A nanobody against ribosomal protein bS18 alanine N-acetyltransferase

The target, [ribosomal protein bS18]-alanine N-acetyltransferase from Eubacteriales: MRQEHIERLAEIETECFSTPWSDESLAAELSNPLAVFLVALCDGEIAGYVGMTQVIDEGYLANLAVTERFRRRGVAKALLDELICLAKENDLSFITLEVRRSNEVARRLYENFDFDEVGVRPDFYVNPVEDAILMTRIF

The starting binder, a 117-residue nanobody: QVQLVESGGGLVQSGDSLRLSCTASGRIGRILYMGWYRQAPGKRRELVADIMSGGIARYADSVKGRFTISRDNTKDTVYLQMNSLKPEDTAVYYCNAVFLGEAPDYWGKGTQVTVSS

Predicted complex (target, then binder):
Amino acid sequence: MRQEHIERLAEIETECFSTPWSDESLAAELSNPLAVFLVALCDGEIAGYVGMTQVIDEGYLANLAVTERFRRRGVAKALLDELICLAKENDLSFITLEVRRSNEVARRLYENFDFDEVGVRPDFYVNPVEDAILMTRIF
Amino acid sequence: QVQLVESGGGLVQSGDSLRLSCTASGRIGRILYMGWYRQAPGKRRELVADIMSGGIARYADSVKGRFTISRDNTKDTVYLQMNSLKPEDTAVYYCNAVFLGEAPDYWGKGTQVTVSS
Repeated sequence: MRQEHIERLAEIETECFSTPWSDESLAAELSNPLAVFLVALCDGEIAGYVGMTQVIDEGYLANLAVTERFRRRGVAKALLDELICLAKENDLSFITLEVRRSNEVARRLYENFDFDEVGVRPDFYVNPVEDAILMTRIF
Repeated sequence: QVQLVESGGGLVQSGDSLRLSCTASGRIGRILYMGWYRQAPGKRRELVADIMSGGIARYADSVKGRFTISRDNTKDTVYLQMNSLKPEDTAVYYCNAVFLGEAPDYWGKGTQVTVSS
């Protein structure tokens, strides 16, 4: 992720999330040595991104988003493929994430990348209120 | 079998501090995270704070700036420092732990925190 991407990424956050990250939060990640951000470009246009925080050998996937225009074109799979490759290069023991219980598309995608459900966070999300499913991939 | 044992609850006045602790016993090792939930009468159980083994902590908006979660990996213990307590913080506080590679999460029996005005 580079500075030139911040404005577009903030737009994608607003499009994809009920509690989007601000421009300031995204810009702060450029200087965060623990952050891994990958951006997918299609025809010079940002199609999606994935963000992860790495602490020692542990990964926390914060966001995976694909703009509506580029959905169902394999962008999310490509981002996850690359993220998993980097995780292996960095010797991560696991990656963990939360996802809305109702987001069956995302849960199925993560299952296809060997993430397993490991717990529930009651009423974790708002607008609307919903449980989060904890999913973890062990390397 | 794993047991989570909470301690540190009690009755305090508004503005006071309490420190909760929770120790995991019976299995040692790869704890993915430990954390605290709370449930007030007539309300749903809600996340208060959690912390991963690597130290990434998260907080409910209602407690940010007042509560601090920490863990001691050598003792498999998580702590919740609760400052500037309010009557709205009155609840049973439950310890929760998820182990790496384990399907079910684990819950403590809870400890009562009561904040009088």

The site lies mainly on the target's strands. It offers hydrophobic and aromatic side chains, including Tyr60, Phe94, Val118, Leu134 and Ile138, alongside the charged Glu58, Glu98 and Arg121. Residues are numbered sequentially along each chain, not by an antibody scheme. Every structure and binding verdict here is computed, and none is measured. Each step makes one or more swaps in the template, the best binder so far.

Step 1. The swaps are M52F in CDR2, with A103P and P104R in CDR3. Met52 rests against target Tyr60, Phe94 and Thr96, Ala103 grazes target Val118, and Pro104 has no lasting partner. The resulting binder is predicted to be tighter and becomes the template. Phe52 keeps Tyr60 and Thr96, Pro103 settles onto Val118, and Arg104 brushes it. Binder Arg30 gains a hydrogen bond to target Ser93, and binder Asp105 reaches target Gly119. Moving the proline may reshape CDR3 to suit the strand, but the swaps cannot be credited separately.

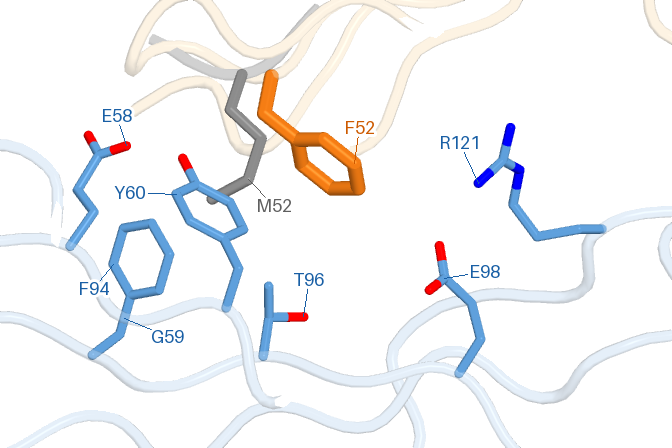
M52F near target Tyr60, Phe94 and Thr96, with the old side chain gray, the new one orange and target residues blue. Dashes in these pictures mark polar contacts in a single prediction; the text counts only contacts that most of the models share.

Step 2. V98I enlarges a CDR3 valine that touches target Val118. Placed in the template, it shifts predicted binding unfavorably and is dropped. Ile98 reaches target Leu134 as well as Val118, so lost contact is not the explanation; there may be little room for extra bulk.

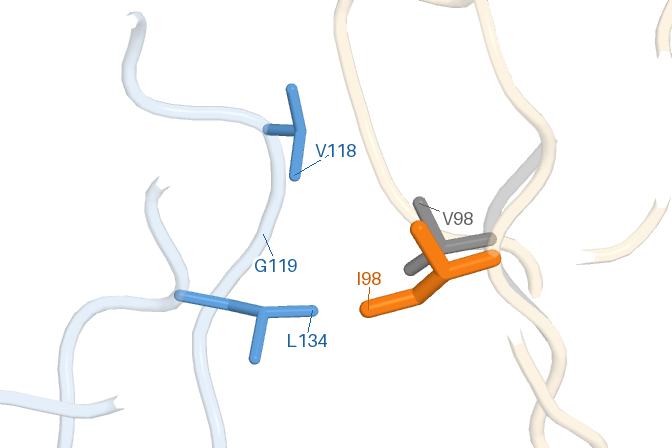
V98I beside target Val118, Gly119 and Leu134.

Step 3. D105N neutralizes a CDR3 aspartate that lies against target Gly119 and hydrogen-bonds to the backbone of target Val120. The computed call is worse, and the template stays. The variant cannot be placed reliably on the target. This template may depend on the carboxylate to anchor CDR3.

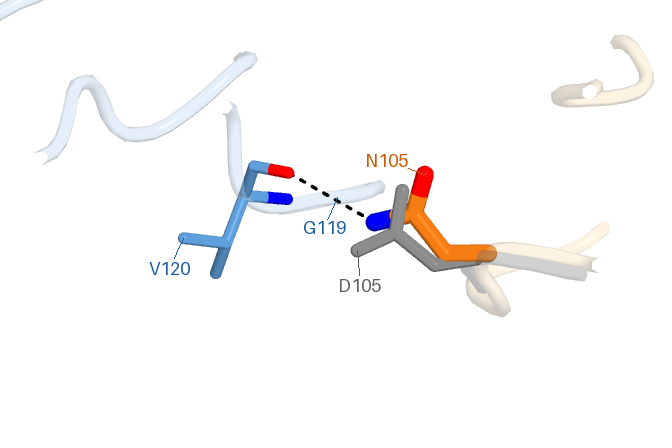
D105N beside target Gly119 and Val120.

Step 4. I28E in CDR1 and E102A in CDR3 accompany D105N. Ile28 and Glu102 have no consistent target partners, while Asp105 holds the Val120 backbone. Predicted binding goes down, and the swaps are discarded. The binding geometry is again uncertain. Since D105N alone does the same, little can be learned about its companions.

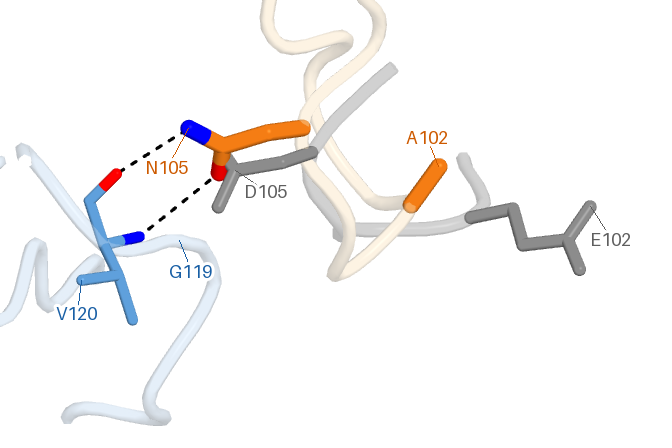
D105N and E102A, with target Gly119 and Val120.

Step 5. R58N replaces a CDR2 arginine that forms a salt bridge with target Glu98 and leans on target Phe124, close to the like charge of target Arg121. The resulting binder is predicted to be far looser and is set aside. No dependable arrangement of the complex emerges. Asparagine lacks both the charge and the reach of arginine, which probably matter more than any relief from repulsion.

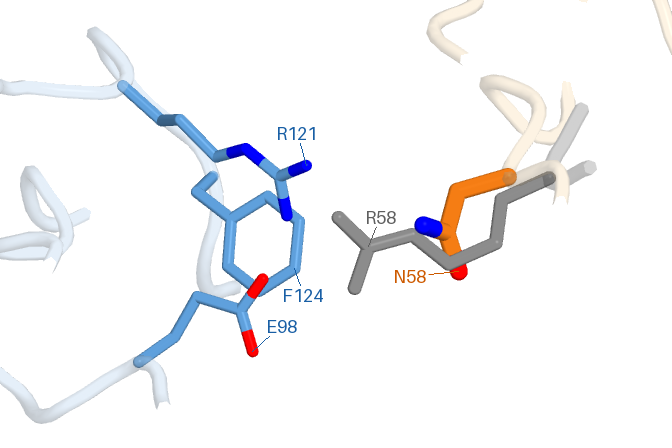
R58N near target Glu98, Arg121 and Phe124.

Step 6. I56L moves the branch in a CDR2 side chain that touches target Thr53 and Val55. It leaves predicted binding about where it was, and the template keeps isoleucine. Leu56 lies against target Tyr60 instead, apparently trading one hydrophobic contact for another of similar worth.

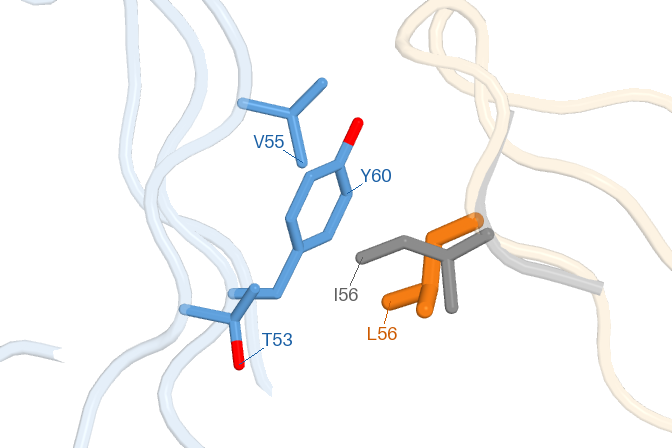
I56L among target Thr53, Val55 and Tyr60.

Step 7. R30K in CDR1 comes with P103G. Arg30 forms salt bridges with target Asp57 and Glu58 and a hydrogen bond with Ser93, while Pro103 sits on target Val118. The computed call is worse, so the pair is dropped. Lys30 retains only the Glu58 bridge, and Gly103 merely skims target Glu117 and Val118. The reduced polar network or a more flexible CDR3 could be responsible.

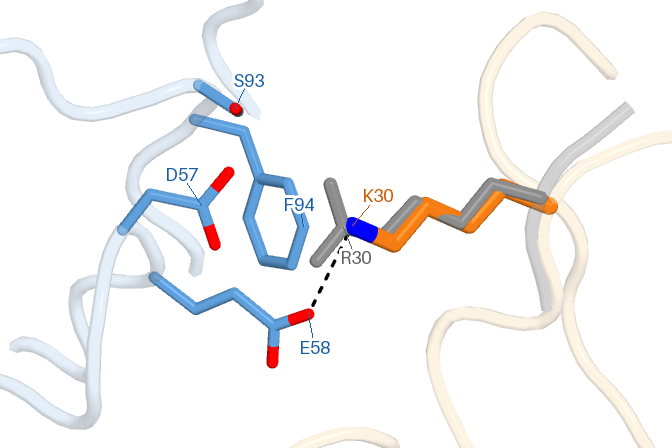
R30K near target Asp57, Glu58, Ser93 and Phe94.

Step 8. R30Q, R104Y and D105V are made together. Arg30 pairs with target Asp57 and Glu58, Arg104 brushes target Val118, and Asp105 bonds to the target's Val120 backbone. Predicted binding falls sharply, and the template stands. The variant has no trustworthy placement. Glutamine cannot form a salt bridge and valine's side chain cannot hydrogen-bond, so anchors in both loops may be lost at once.

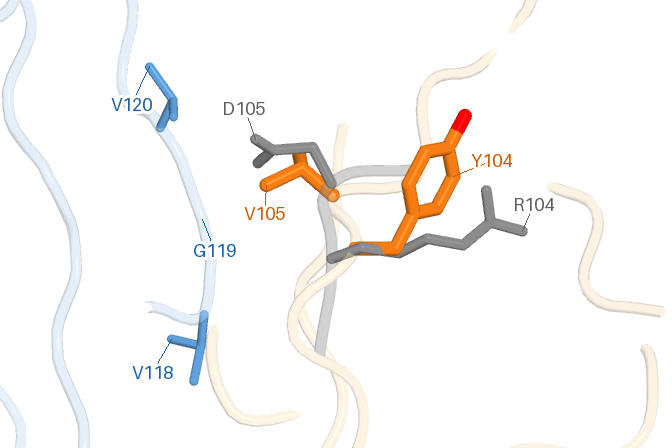
R104Y and D105V by target Val118, Gly119 and Val120, with the variant laid onto the earlier design's pose.

Step 9. R58V puts a small hydrophobic residue in place of the arginine touching target Glu98 and Phe124. The resulting binder is predicted to be looser and is not kept. Its position on the target is uncertain. With both asparagine and valine faring poorly, this site appears to need length, positive charge or both.

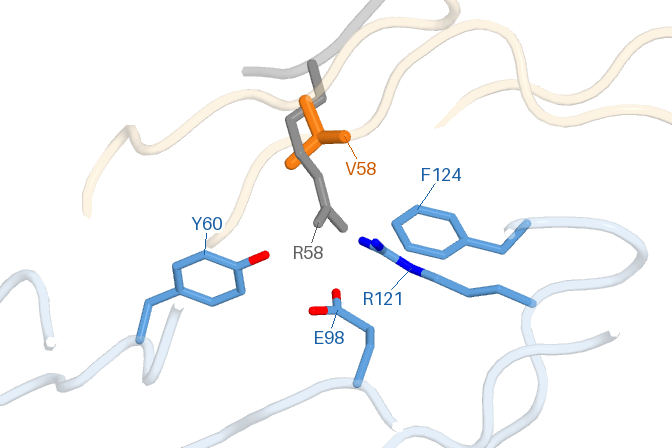
R58V near target Tyr60, Glu98, Arg121 and Phe124.

Step 10. Y33L removes a CDR1 ring that rests on target Arg121 and Leu134. It shifts predicted binding favorably and enters the template. Leu33 keeps only Arg121, but binder Phe52 now reaches Arg121 and Leu134, and binder Val98 also meets Leu134. Contacts with target Val55, Asp123 and Phe124 lapse. The smaller side chain probably lets its neighbors fit the middle of the site more closely.

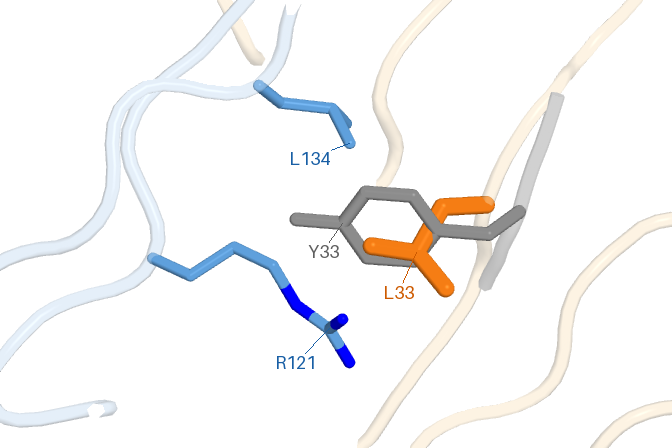
Y33L beside target Arg121 and Leu134.

Step 11. V98W introduces a large ring where valine touches target Val118 and Leu134. The computed call is worse, and valine stays. Trp98 spreads onto target Gly119 and Val120 too, but binder Phe52 loses Arg121 and Leu134, and binder Tyr37 leaves target Pro122. Despite gains elsewhere, the bulk seems to displace useful packing, consistent with the isoleucine result.

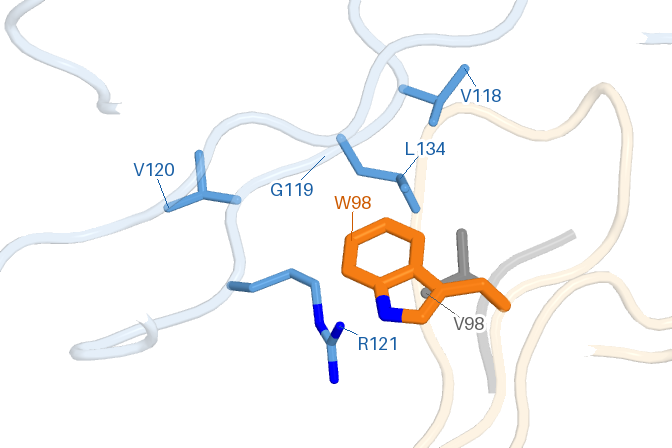
V98W among target Val118, Gly119, Val120, Arg121 and Leu134.

Step 12. S53E in CDR2 is paired with E102K. Ser53 hydrogen-bonds to target Glu58, while Glu102 only skirts target Glu117 and Val118. Predicted binding drops steeply, and neither swap is kept. The complex cannot be modelled with confidence. A carboxylate facing Glu58 would turn a hydrogen bond into repulsion, a plausible cause, although it is not tested alone.

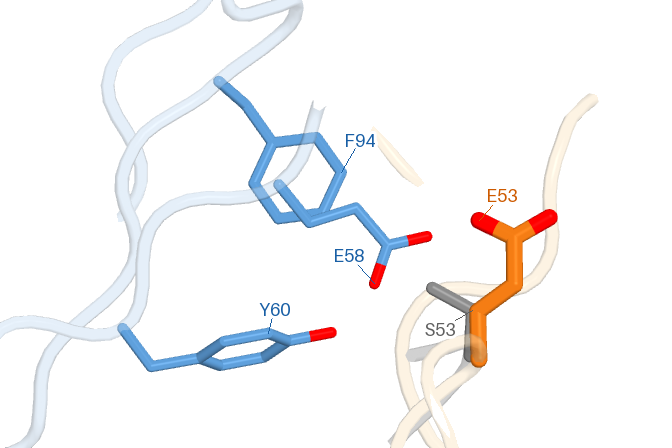
S53E near target Glu58, Tyr60 and Phe94.

Step 13. The swaps are I56V, L100R and E102R. Ile56 now touches target Tyr60, Leu100 in CDR3 covers target Phe94, Thr136 and Ile138, and Glu102 is peripheral. The resulting binder is predicted to be far looser, leaving the template unchanged. Val56 meets target Val55 and Tyr60, and Arg102 stays at the margin, but Arg100 retains only Phe94. Putting a charge on this largely hydrophobic patch is the likeliest cost, though the swaps are not separated.

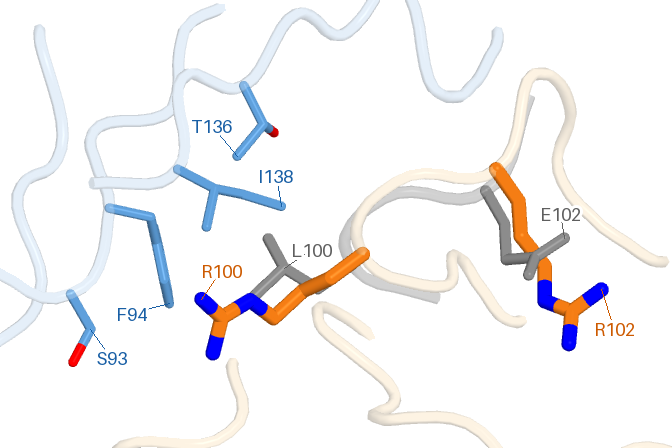
L100R and E102R, with target Ser93, Phe94, Thr136 and Ile138.

Step 14. L32F enlarges a CDR1 leucine lying on target Phe94, Thr96 and Leu134. It leaves predicted binding roughly unchanged and is not carried forward. Phe32 adds target Val118 and Thr136, but binder Leu33 and Phe52 both lose target Arg121, and Phe52 also loses Leu134. Gains and losses appear to cancel.

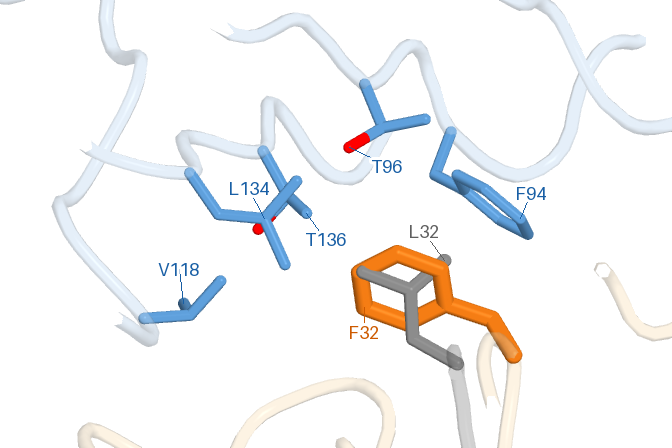
L32F among target Phe94, Thr96, Val118, Leu134 and Thr136.

Step 15. D105N is made in the Leu33 template, where Asp105 only grazes target Val118 and Val120. The computed call is better, and the swap joins the template. Asn105 lies against Val120 and hydrogen-bonds to its backbone, while binder Arg104 gains a main-chain hydrogen bond with Val118; binder Leu32 loses target Leu134. The templates of steps 3 and 15 differ only at position 33. Aspartate already makes the backbone bond in the earlier one, whereas here asparagine seems to restore a missing bond.

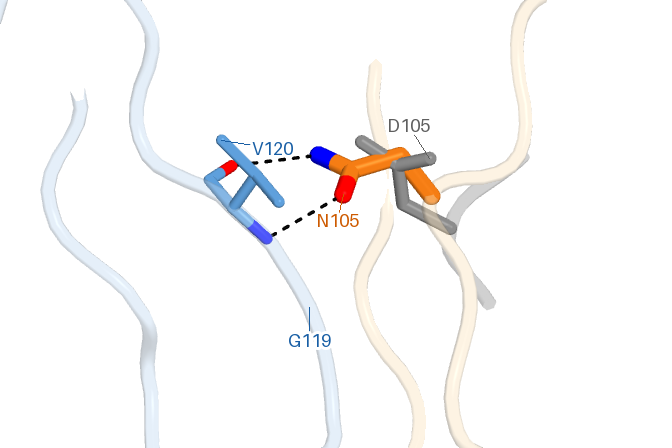
D105N beside target Gly119 and Val120.

Step 16. R30K is combined with G101K in CDR3. Arg30 bridges to target Asp57 and Glu58 and touches Phe94, while Gly101 makes faint contact with target Val118 and Ile138. Predicted binding goes up, and both swaps are kept. Lys30 holds Glu58 and Phe94 but gives up Asp57, and Lys101 rests on Ile138, probably through its hydrocarbon stem. Neither swap is isolated, but the result suggests that the Asp57 bridge is dispensable here.

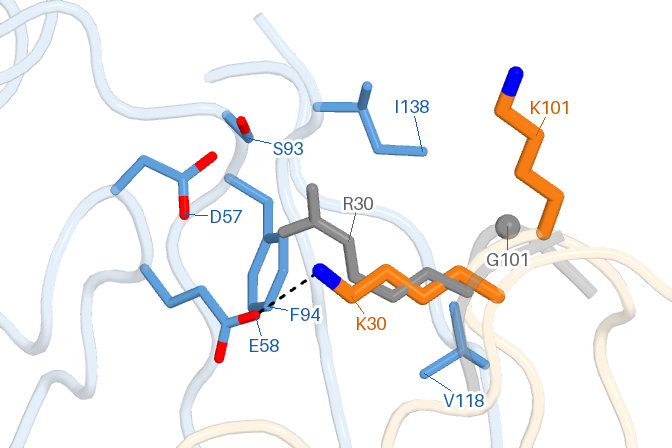
R30K and G101K, with target Asp57, Glu58, Phe94, Val118 and Ile138.

The best design overall carries R30K, Y33L, M52F, G101K, A103P, P104R and D105N. It is predicted to bind far better than the starting nanobody, with a confidently modelled interface.

Its sequence: QVQLVESGGGLVQSGDSLRLSCTASGRIGKILLMGWYRQAPGKRRELVADIFSGGIARYADSVKGRFTISRDNTKDTVYLQMNSLKPEDTAVYYCNAVFLKEPRNYWGKGTQVTVSS

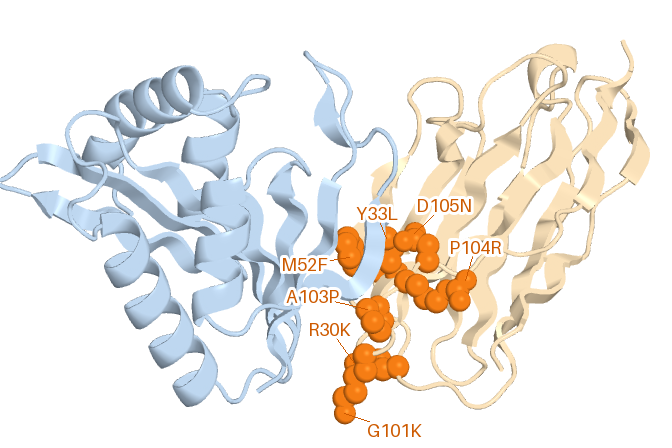
The final complex, with the target pale blue, the binder pale orange and side chains that differ from the start as orange spheres.

The predictions favor a closely fitted hydrophobic center. Binder Leu32 and Leu100 cover target Phe94, with Leu100 extending to Ile138. Leucine at binder position 33 appears to leave room for Phe52 and Val98 to reach target Leu134. Position 98 does best as valine, while position 32 tolerates phenylalanine and position 56 tolerates leucine.

Around this center, the predictions favor matched polar groups. Target Glu58 takes a positive side chain at binder position 30 and a small hydrogen-bond donor at 53, and target Arg121 pairs with binder Asp50. Binder position 58 does best as arginine, which ends up against target Phe124, although its bridge to Glu98 does not persist. CDR3 should hydrogen-bond to the target backbone at Val118 and Val120, with aspartate preferred at 105 in the Tyr33 binder and asparagine in the Leu33 binder.

The predictions argue against extra bulk at binder position 98 and short, neutral residues at 58. Less certainly, since these swaps come in combinations, they argue against an acid at 53, a charge at 100 and the loss of charge at 30.